# A helical minibinder against a Hyphomicrobiales translation initiation inhibitor

The target is a protein from Hyphomicrobiales annotated as a translation initiation inhibitor, possibly a single domain of it. Its site comprises a largely polar helical face and a neighbouring patch of acidic residues, phenylalanines and prolines. The binder has 84 residues and approaches with its first two helices.

Target sequence: MEEQVNNSIRDHATSTGKVVVPAVLKDDVEQFHYAPARRAGDFVFLSGIVASNSQSTAMDAERFRCELRRVFTLMEQLLNACEARVDDVVELQMFHVLGSDRLALDKAGQLAVIAAVRDEFFPAPYPACVELAVAELNSADGLVEIKATAFAPLLPRGQM

Starting binder: MSEIRNVNDFFSFINTVLEGELYIEVAAELRPLVVKALEKGEPEEFEELEEEVAEYLEEEGVDEEAFDEIMDKLIELIRYYRRR

Predicted structure:
């Protein structure tokens, strides 16, 4: 008999769909009262996911690529838990803290790395996108916060 | 029945056989390898991709059933790109 320790993502039914909460965000949800991802009908709304450096030393480009890949992979996992895929993302919003001393890249380098990793997940024909430079994020360690919205109609029931 | 026609189909499938932090870790490591190999598109790059993915999954201790399913879908993805 296998011990059941797999509770990585939980679903909470709502009148129009569901909220999904990965275990890694459970405490944040309880403290800050937000939905990591929420399906409402055909749409899935993700809360912003932050790429961060909590260490005292500046993050180099390679560590930043790894952190960004983790962010977009968490995004994919949340989408999949909501019965959507990365290909269903129709809009990205990106909020950049440029020139942070937490990152060993200049502003152009930071933006170039972010764009390159994003291209690994979002090839043509690209989601709609807005990008803003902001003075700071609510997360003090944050370098960029990325929010996605998907359009993902549920599959027909057995093709009746 | 899901077809594997692009990188996101492949990783969406992996997410059905791996969960939680394991999926996040595996997907973050494998995606750049898959994307790079598909962009180059040479037969040698595809052989190297299969070897690299298999080695990584073994290092992570992915169970035999998940390993076999992931490798089968990777081969399907590669075949799709070869026909292009």
């Amino acid at each position: 008999m296998e011990e059941q320790v797999n509770n990585s993502i939980r679903d909470h039914a709502t009148s129009t769909g569901k909220v999904v909460v990965p275990a890694v965000l459970k405490d944040d949800v309880e403290q800050f009262h937000y939905a990591p991802a929420r399906r409402a009908g055909d749409f899935v709304f993700l809360s912003g996911i932050v790429a961060s450096n909590s260490q005292s030393t500046a993050m180099d480009a390679e560590r930043f690529r790894c952190e960004l890949r983790r962010v977009f992979t968490l995004m994919e996992q949340l989408l999949n838990a909501c019965e959507a895929r990365v290909d269903d993302v129709v809009e990205l919003q990106m909020f950049h803290v440029l020139g942070s001393d937490r990152l060993a890249l200049d502003k152009a380098g930071q933006l170039a790395v972010i764009a390159a990793v994003r291209d690994e997940f979002f090839p043509a024909p690209y989601p709609a996108c807005v990008e803003l430079a902001v003075a700071e994020l609510n997360s003090a360690d944050g370098l960029v916060e990325i929010k996605a919205t998907a359009f993902a109609p549920l599959l027909p029931r057995g093709q009746m | 029945m899901s077809e594997i026609r692009n990188v996101n189909d492949f990783f969406s499938f992996i997410n059905t056989v791996l969960e939680g932090e394991l999926y996040i870790e595996v997907a973050a490591e494998l995606r750049p390898l898959v994307v790079k190999a598909l962009e180059k598109g040479e037969p040698e790059e595809f052989e190297e991709l299969e070897e690299e993915v298999a080695e990584y999954l073994e290092e992570e201790g992915v169970d035999e059933e998940a390993f076999d399913e992931i490798m089968d879908k990777l081969i399907e993805l590669i075949r799709y790109y070869r026909r292009r």

Nothing here has been tested at the bench, so all structures and effects on binding are model predictions. Each round mutates the best design so far, the incumbent, and is judged against it. Mutations always refer to the binder.

## Helices 1 and 4

Round 1 introduces N6K in helix 1, and computed binding goes up sharply. The binder's Asn6 hydrogen-bonds to the target's Asp87, whereas the lysine finds no stable partner. Meanwhile, the binder's Ile4 settles against target residues Glu120, Phe121 and Pro123, and its Val35 leaves Glu120. The benefit may come from this reseating of helix 1, which buries a hydrophobic side chain. Lys6 is kept.

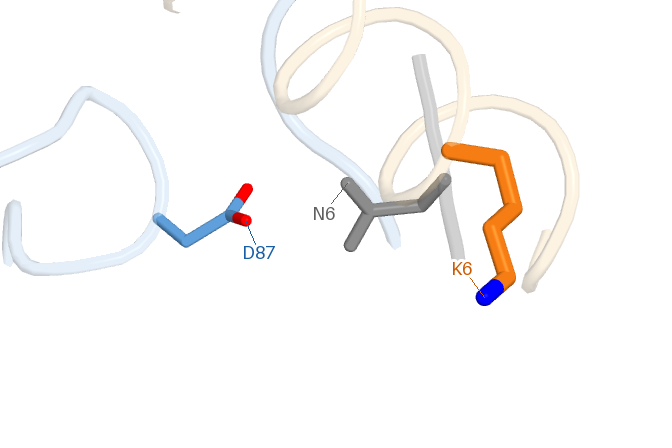
N6K beside the target's Asp87, with the old side chain in gray, the new one in orange and target residues in blue. The close-ups each come from a single predicted structure, whose polar contacts are dashed; the discussion ignores those that don't recur across predictions.

Round 2 tries F67I in helix 4, which is predicted to weaken binding. Neither side chain makes lasting contact with the target, so the contacts offer no explanation. Phe67 stays.

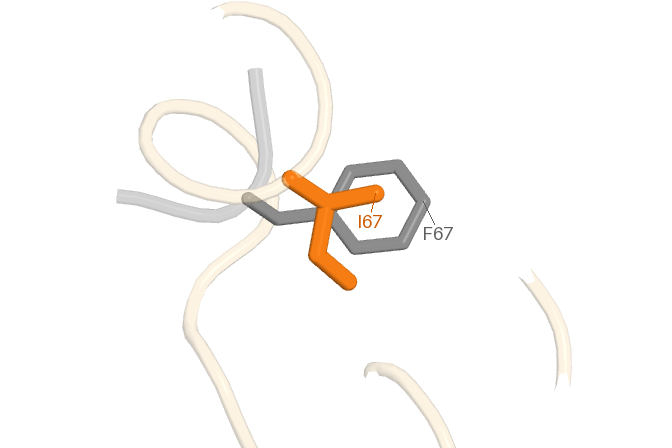
F67I, with no target residue near enough to draw.

With V7A in round 3, the modelled interface improves. Both valine and alanine at this helix 1 position are out of steady contact with the target. Alanine's greater helix propensity could help, though that is conjecture. This design becomes the incumbent.

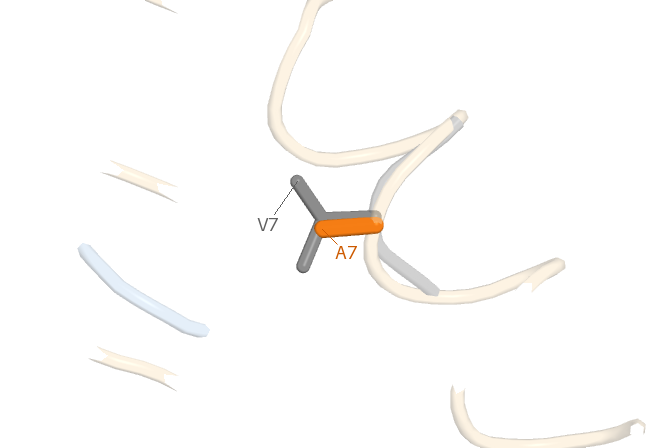
V7A, with no target residue close enough to show.

## The Phe121 patch and the helical face

Round 4 combines I4W and R31Y, and is expected to reduce affinity greatly. In the incumbent, the binder's Ile4 and Arg31 both lie against the target's Glu120 and Phe121, and Arg31 also hydrogen-bonds to the Glu120 backbone. The variant cannot be placed reliably. Tryptophan may be too bulky, and tyrosine lacks the charge that suits this acidic neighbourhood, but either could be responsible. Both are dropped.

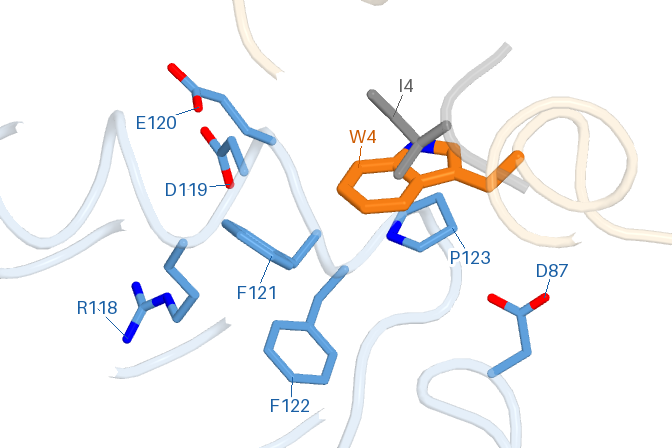
I4W laid onto the earlier design's pose, with the target's Asp87 and Arg118 through Pro123.

In round 5, I4M, R5E, F11Y and S12T arrive together in helix 1, and the modelled interface deteriorates severely. The incumbent's Arg5 forms a salt bridge with the target's Asp87, rests on Pro123 and hydrogen-bonds to the Ala124 backbone. Binder residue Phe11 grazes the target's Glu76, to which Ser12 makes a backbone hydrogen bond. No dependable binding mode emerges. Putting glutamate beside an aspartate is an obvious suspect, although the accompanying changes, including the loss of Ile4, prevent a verdict. None is retained.

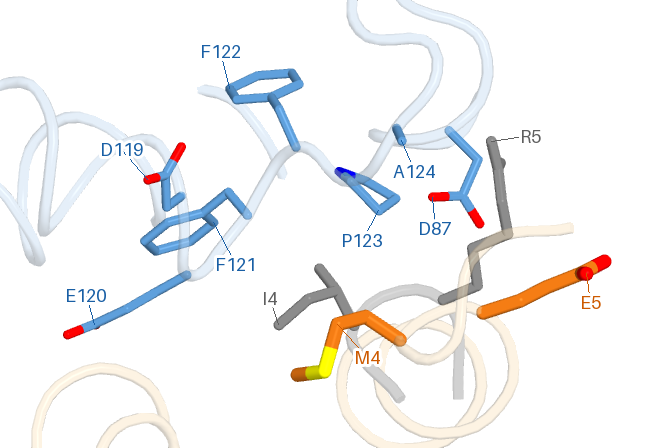
I4M and R5E superposed on the earlier design's pose, with the target's Asp87 and Asp119 through Ala124.

Round 6 returns to F67I, now alongside Ala7, and computed binding is essentially unchanged. Position 67 again stays clear of the target, while the binder's Glu21 picks up contact with the target's Val24. The mutation's effect seems to depend on its background. The incumbent stands.

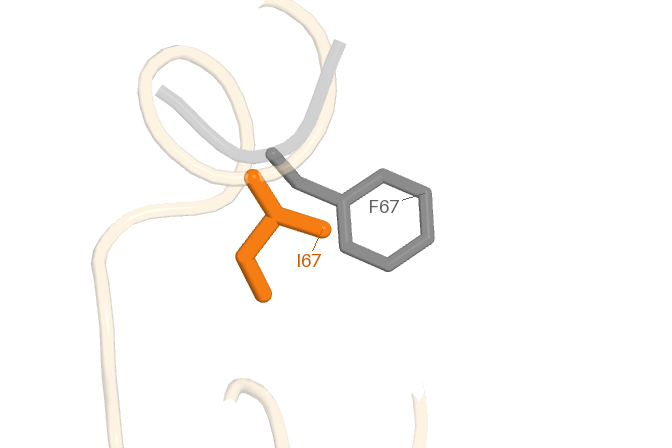
F67I, again with no target residue within drawing range.

Round 7 pairs F11N with I24Y and is predicted to weaken binding substantially. The binder's Phe11 only brushes the target's Glu76, but Ile24, on helix 2, nestles among target residues Arg70, Thr73, Leu74 and Gln77. The variant's placement is uncertain. A compact aliphatic group suits that nook, and tyrosine may overfill it, though losing Phe11 could also disturb the binder's fold. The pair is discarded.

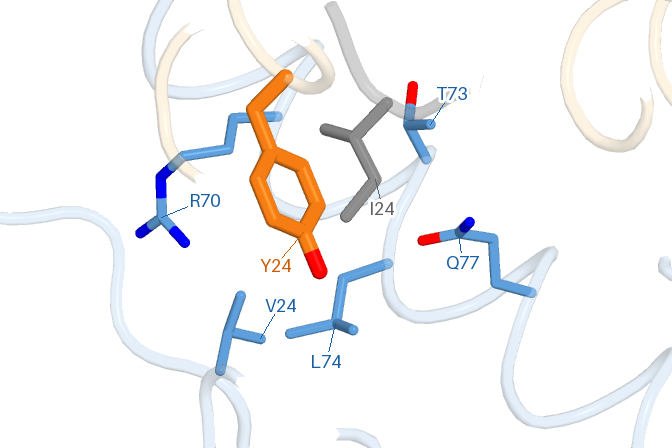
I24Y among the target's Val24, Arg70, Thr73, Leu74 and Gln77.

Computed binding goes down with R5Y in round 8. Tyrosine preserves the contact with the target's Pro123 and the hydrogen bond to the Ala124 backbone, but merely leans on Asp87 where arginine forms a salt bridge. The binder's Asn8 also gains packing against Asp87. Together with the glutamate variant, this suggests that positive charge is useful here. Arg5 remains.

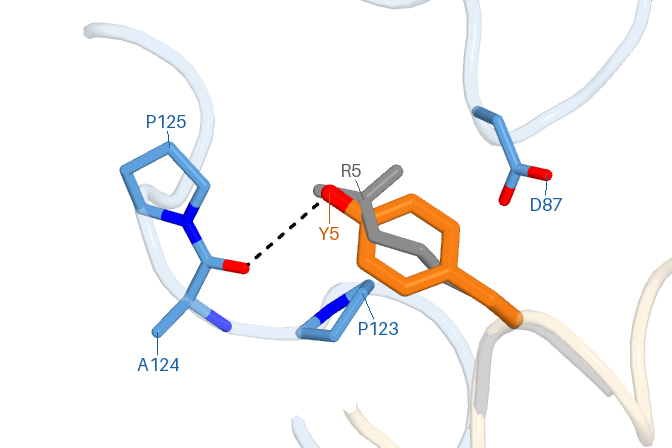
R5Y with the target's Asp87, Pro123, Ala124 and Pro125.

## Around the target's Glu76 and Arg85

Round 9 brings E3K and Y23F, which are expected to enhance affinity. Binder position 3 has no persistent target contact with either charge. On helix 2, Tyr23 lies on the target's Thr73 and Glu76 and hydrogen-bonds to the latter; phenylalanine gives up that bond but extends its packing to Gln77. The binder's Arg31 regains a salt bridge to Glu76 seen in the starting design, and Arg5 packs against the target's Asp87. Removing the hydroxyl may free Glu76 for a charged partner, but Lys3 could contribute too. Both are carried forward.

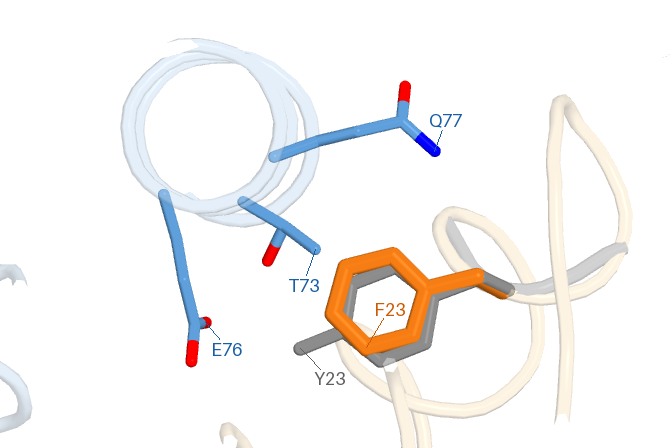
Y23F against the target's Thr73, Glu76 and Gln77.

Under G20L and R31K in round 10, the modelled interface deteriorates badly. The binder's Gly20, in the loop before helix 2, makes a backbone hydrogen bond to the target's Gln77, while Arg31 links the target's Glu76 to Glu120 and Phe121. No convincing complex is found. Lysine keeps the charge but lacks arginine's reach and branched hydrogen-bonding head, and leucine may strain the loop. Their effects cannot be separated, and neither is kept.

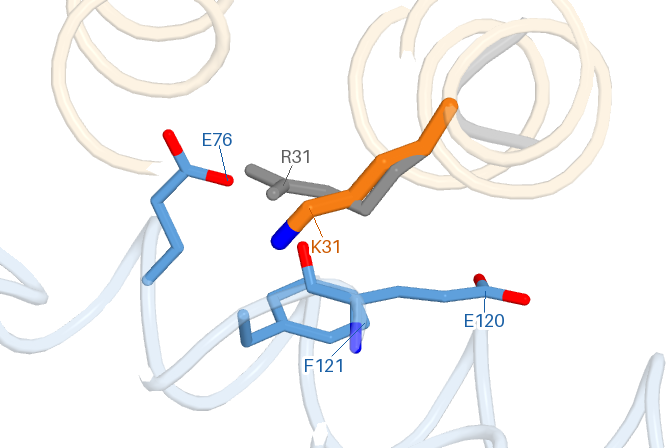
R31K laid onto the earlier design's pose, with the target's Glu76, Glu120 and Phe121.

Round 11 makes S12R, E45D, F67I and R82A, and the set is predicted to strengthen binding. The binder's Ser12 by now only skims the target's Glu76 and Asn80. Arginine instead lies against the target's Arg85, a like-charge pairing that stacked guanidinium groups can sometimes tolerate. The binder's Asn15 also recovers its hydrogen bond to the target's Asn80. Positions 45, 67 and 82 have no steady target contact before or after. No single mutation can take the credit, and all enter the incumbent.

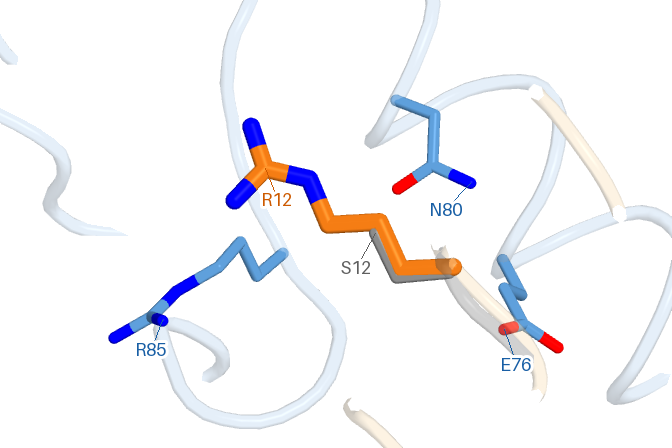
S12R near the target's Glu76, Asn80 and Arg85.

## Helix 1 and the turn into helix 2

Round 12, with I4L and F11H, is expected to reduce affinity. Leucine keeps isoleucine's partners and also reaches the target's Phe122, while histidine, like phenylalanine, scarcely meets the target's Glu76. The binder's Val35 returns to the target's Glu120, but Phe23 comes off Glu76. Broader contact evidently need not mean a better fit, though the cost could lie with either mutation. The incumbent is unchanged.

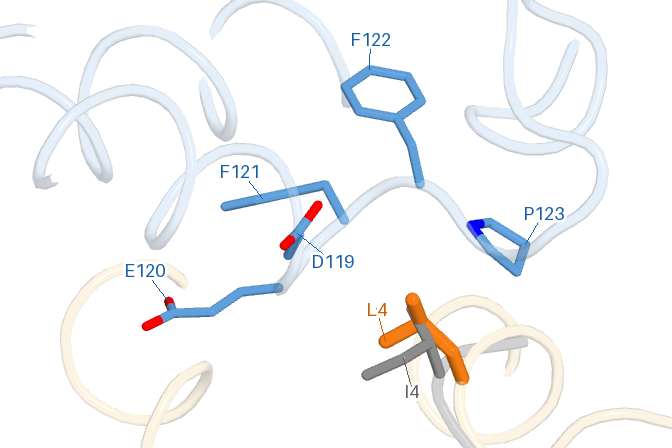
I4L against the target's Asp119 through Pro123.

Round 13 tests G20A alone, and computed binding goes down. Alanine retains the backbone hydrogen bond to the target's Gln77 and adds contact with the target's Ile9. However, the binder's Glu21 loses its salt bridge to the target's Arg70, and Ile24 slips off that same arginine. Even a methyl group appears to shift the start of helix 2, so Gly20 stays.

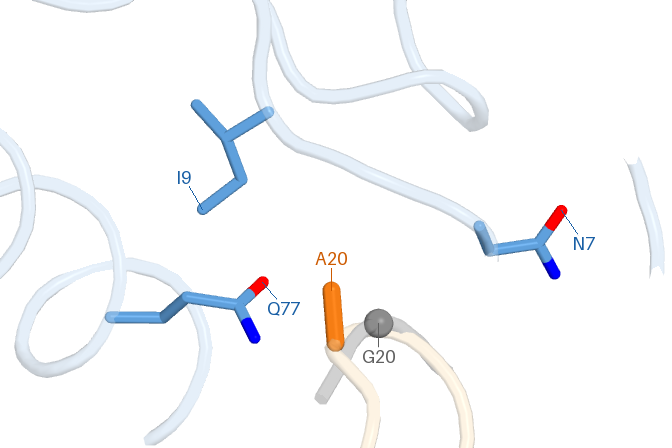
G20A near the target's Asn7, Ile9 and Gln77.

I4T and E21M, in round 14, are predicted to weaken binding drastically. They replace the binder's hydrophobic contact with the target's Glu120, Phe121 and Pro123, and its acidic partner for Arg70. The variant has no trustworthy docking position. Threonine is smaller and more polar than isoleucine, and methionine cannot form a salt bridge, so both are plausible causes. Neither is adopted.

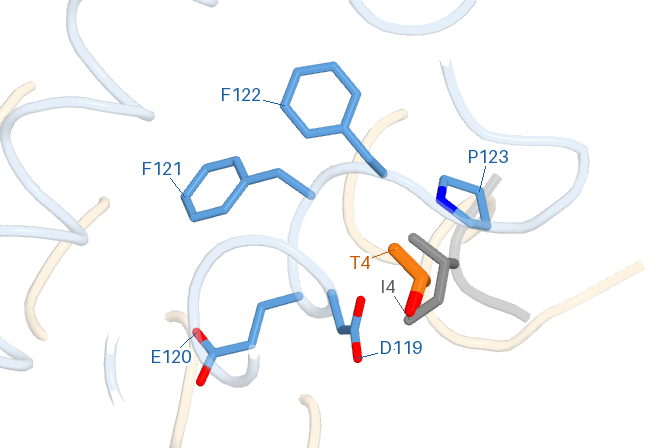
I4T beside the target's Asp119 through Pro123.

Round 15 combines R12S, F23W, E25M and A27S, and computed binding goes down steeply. In the incumbent, Arg12 rests on the target's Arg85 and Phe23 covers Thr73, Glu76 and Gln77. The binder's Glu25 and Ala27 make only glancing contact with the target's Arg70 and Thr73, respectively. The new complex is too uncertain to interpret. Tryptophan might crowd the helical face, but this round does not isolate it. The set is dropped.

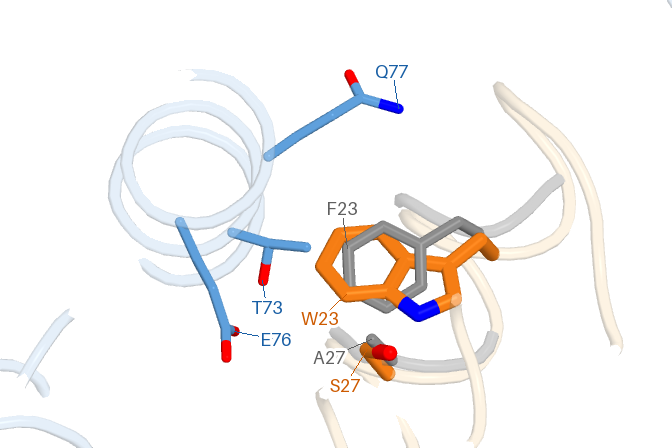
F23W and A27S with the target's Thr73, Glu76 and Gln77.

With G20S in round 16, the modelled interface deteriorates. Serine keeps the backbone hydrogen bond to the target's Gln77, adds a side-chain bond to it and touches the target's Ser8. Yet the salt bridge from the binder's Glu21 to the target's Arg70 disappears, as with alanine. All the replacements at position 20 are consistent with a turn that works best without a side chain. Glycine is retained.

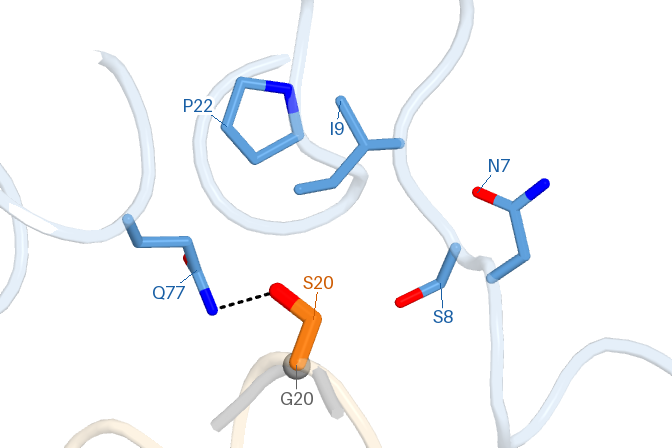
G20S with the target's Asn7, Ser8, Ile9, Pro22 and Gln77.

## The interface as a whole

The best design is the one from round 11, carrying E3K, N6K, V7A, S12R, Y23F, E45D, F67I and R82A. Its interface is modelled with confidence, and it is predicted to bind far more strongly than the starting design.

Final binder: MSKIRKANDFFRFINTVLEGELFIEVAAELRPLVVKALEKGEPEDFEELEEEVAEYLEEEGVDEEAIDEIMDKLIELIRYYARR

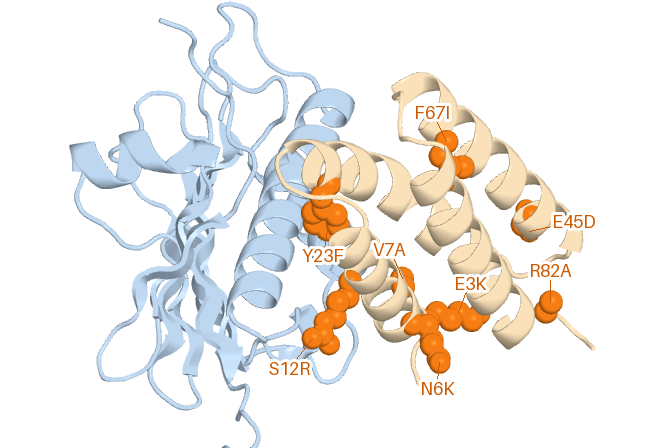
The final complex, with the target in pale blue, the binder in pale orange and side chains that differ from the start as orange spheres.

On helix 1, the predictions favor a compact hydrophobe, Ile4, against the target's Phe121 and Pro123, and a basic Arg5 near the target's Asp87, although that pair ends up packing without a steady salt bridge. The binder's Asn8 and Asn15 supply hydrogen bonds to the target's Asp87 and Asn80. Lys6 and Ala7 are preferred to the starting residues despite making no lasting contact.

Across the turn and helix 2, the predictions favor Gly20, an acidic Glu21 facing the target's Arg70, and Phe23 and Ile24 as nonpolar cover for the target's Thr73 and Gln77. The binder's Arg31 spans the target's Glu76 and Glu120. The clearest things to avoid are a side chain at position 20 and loss of the positive charge at position 5. Replacing Ile4, Glu21 or Arg31, or enlarging Phe23 or Ile24, also looks unfavorable, though that evidence comes only from combined mutations.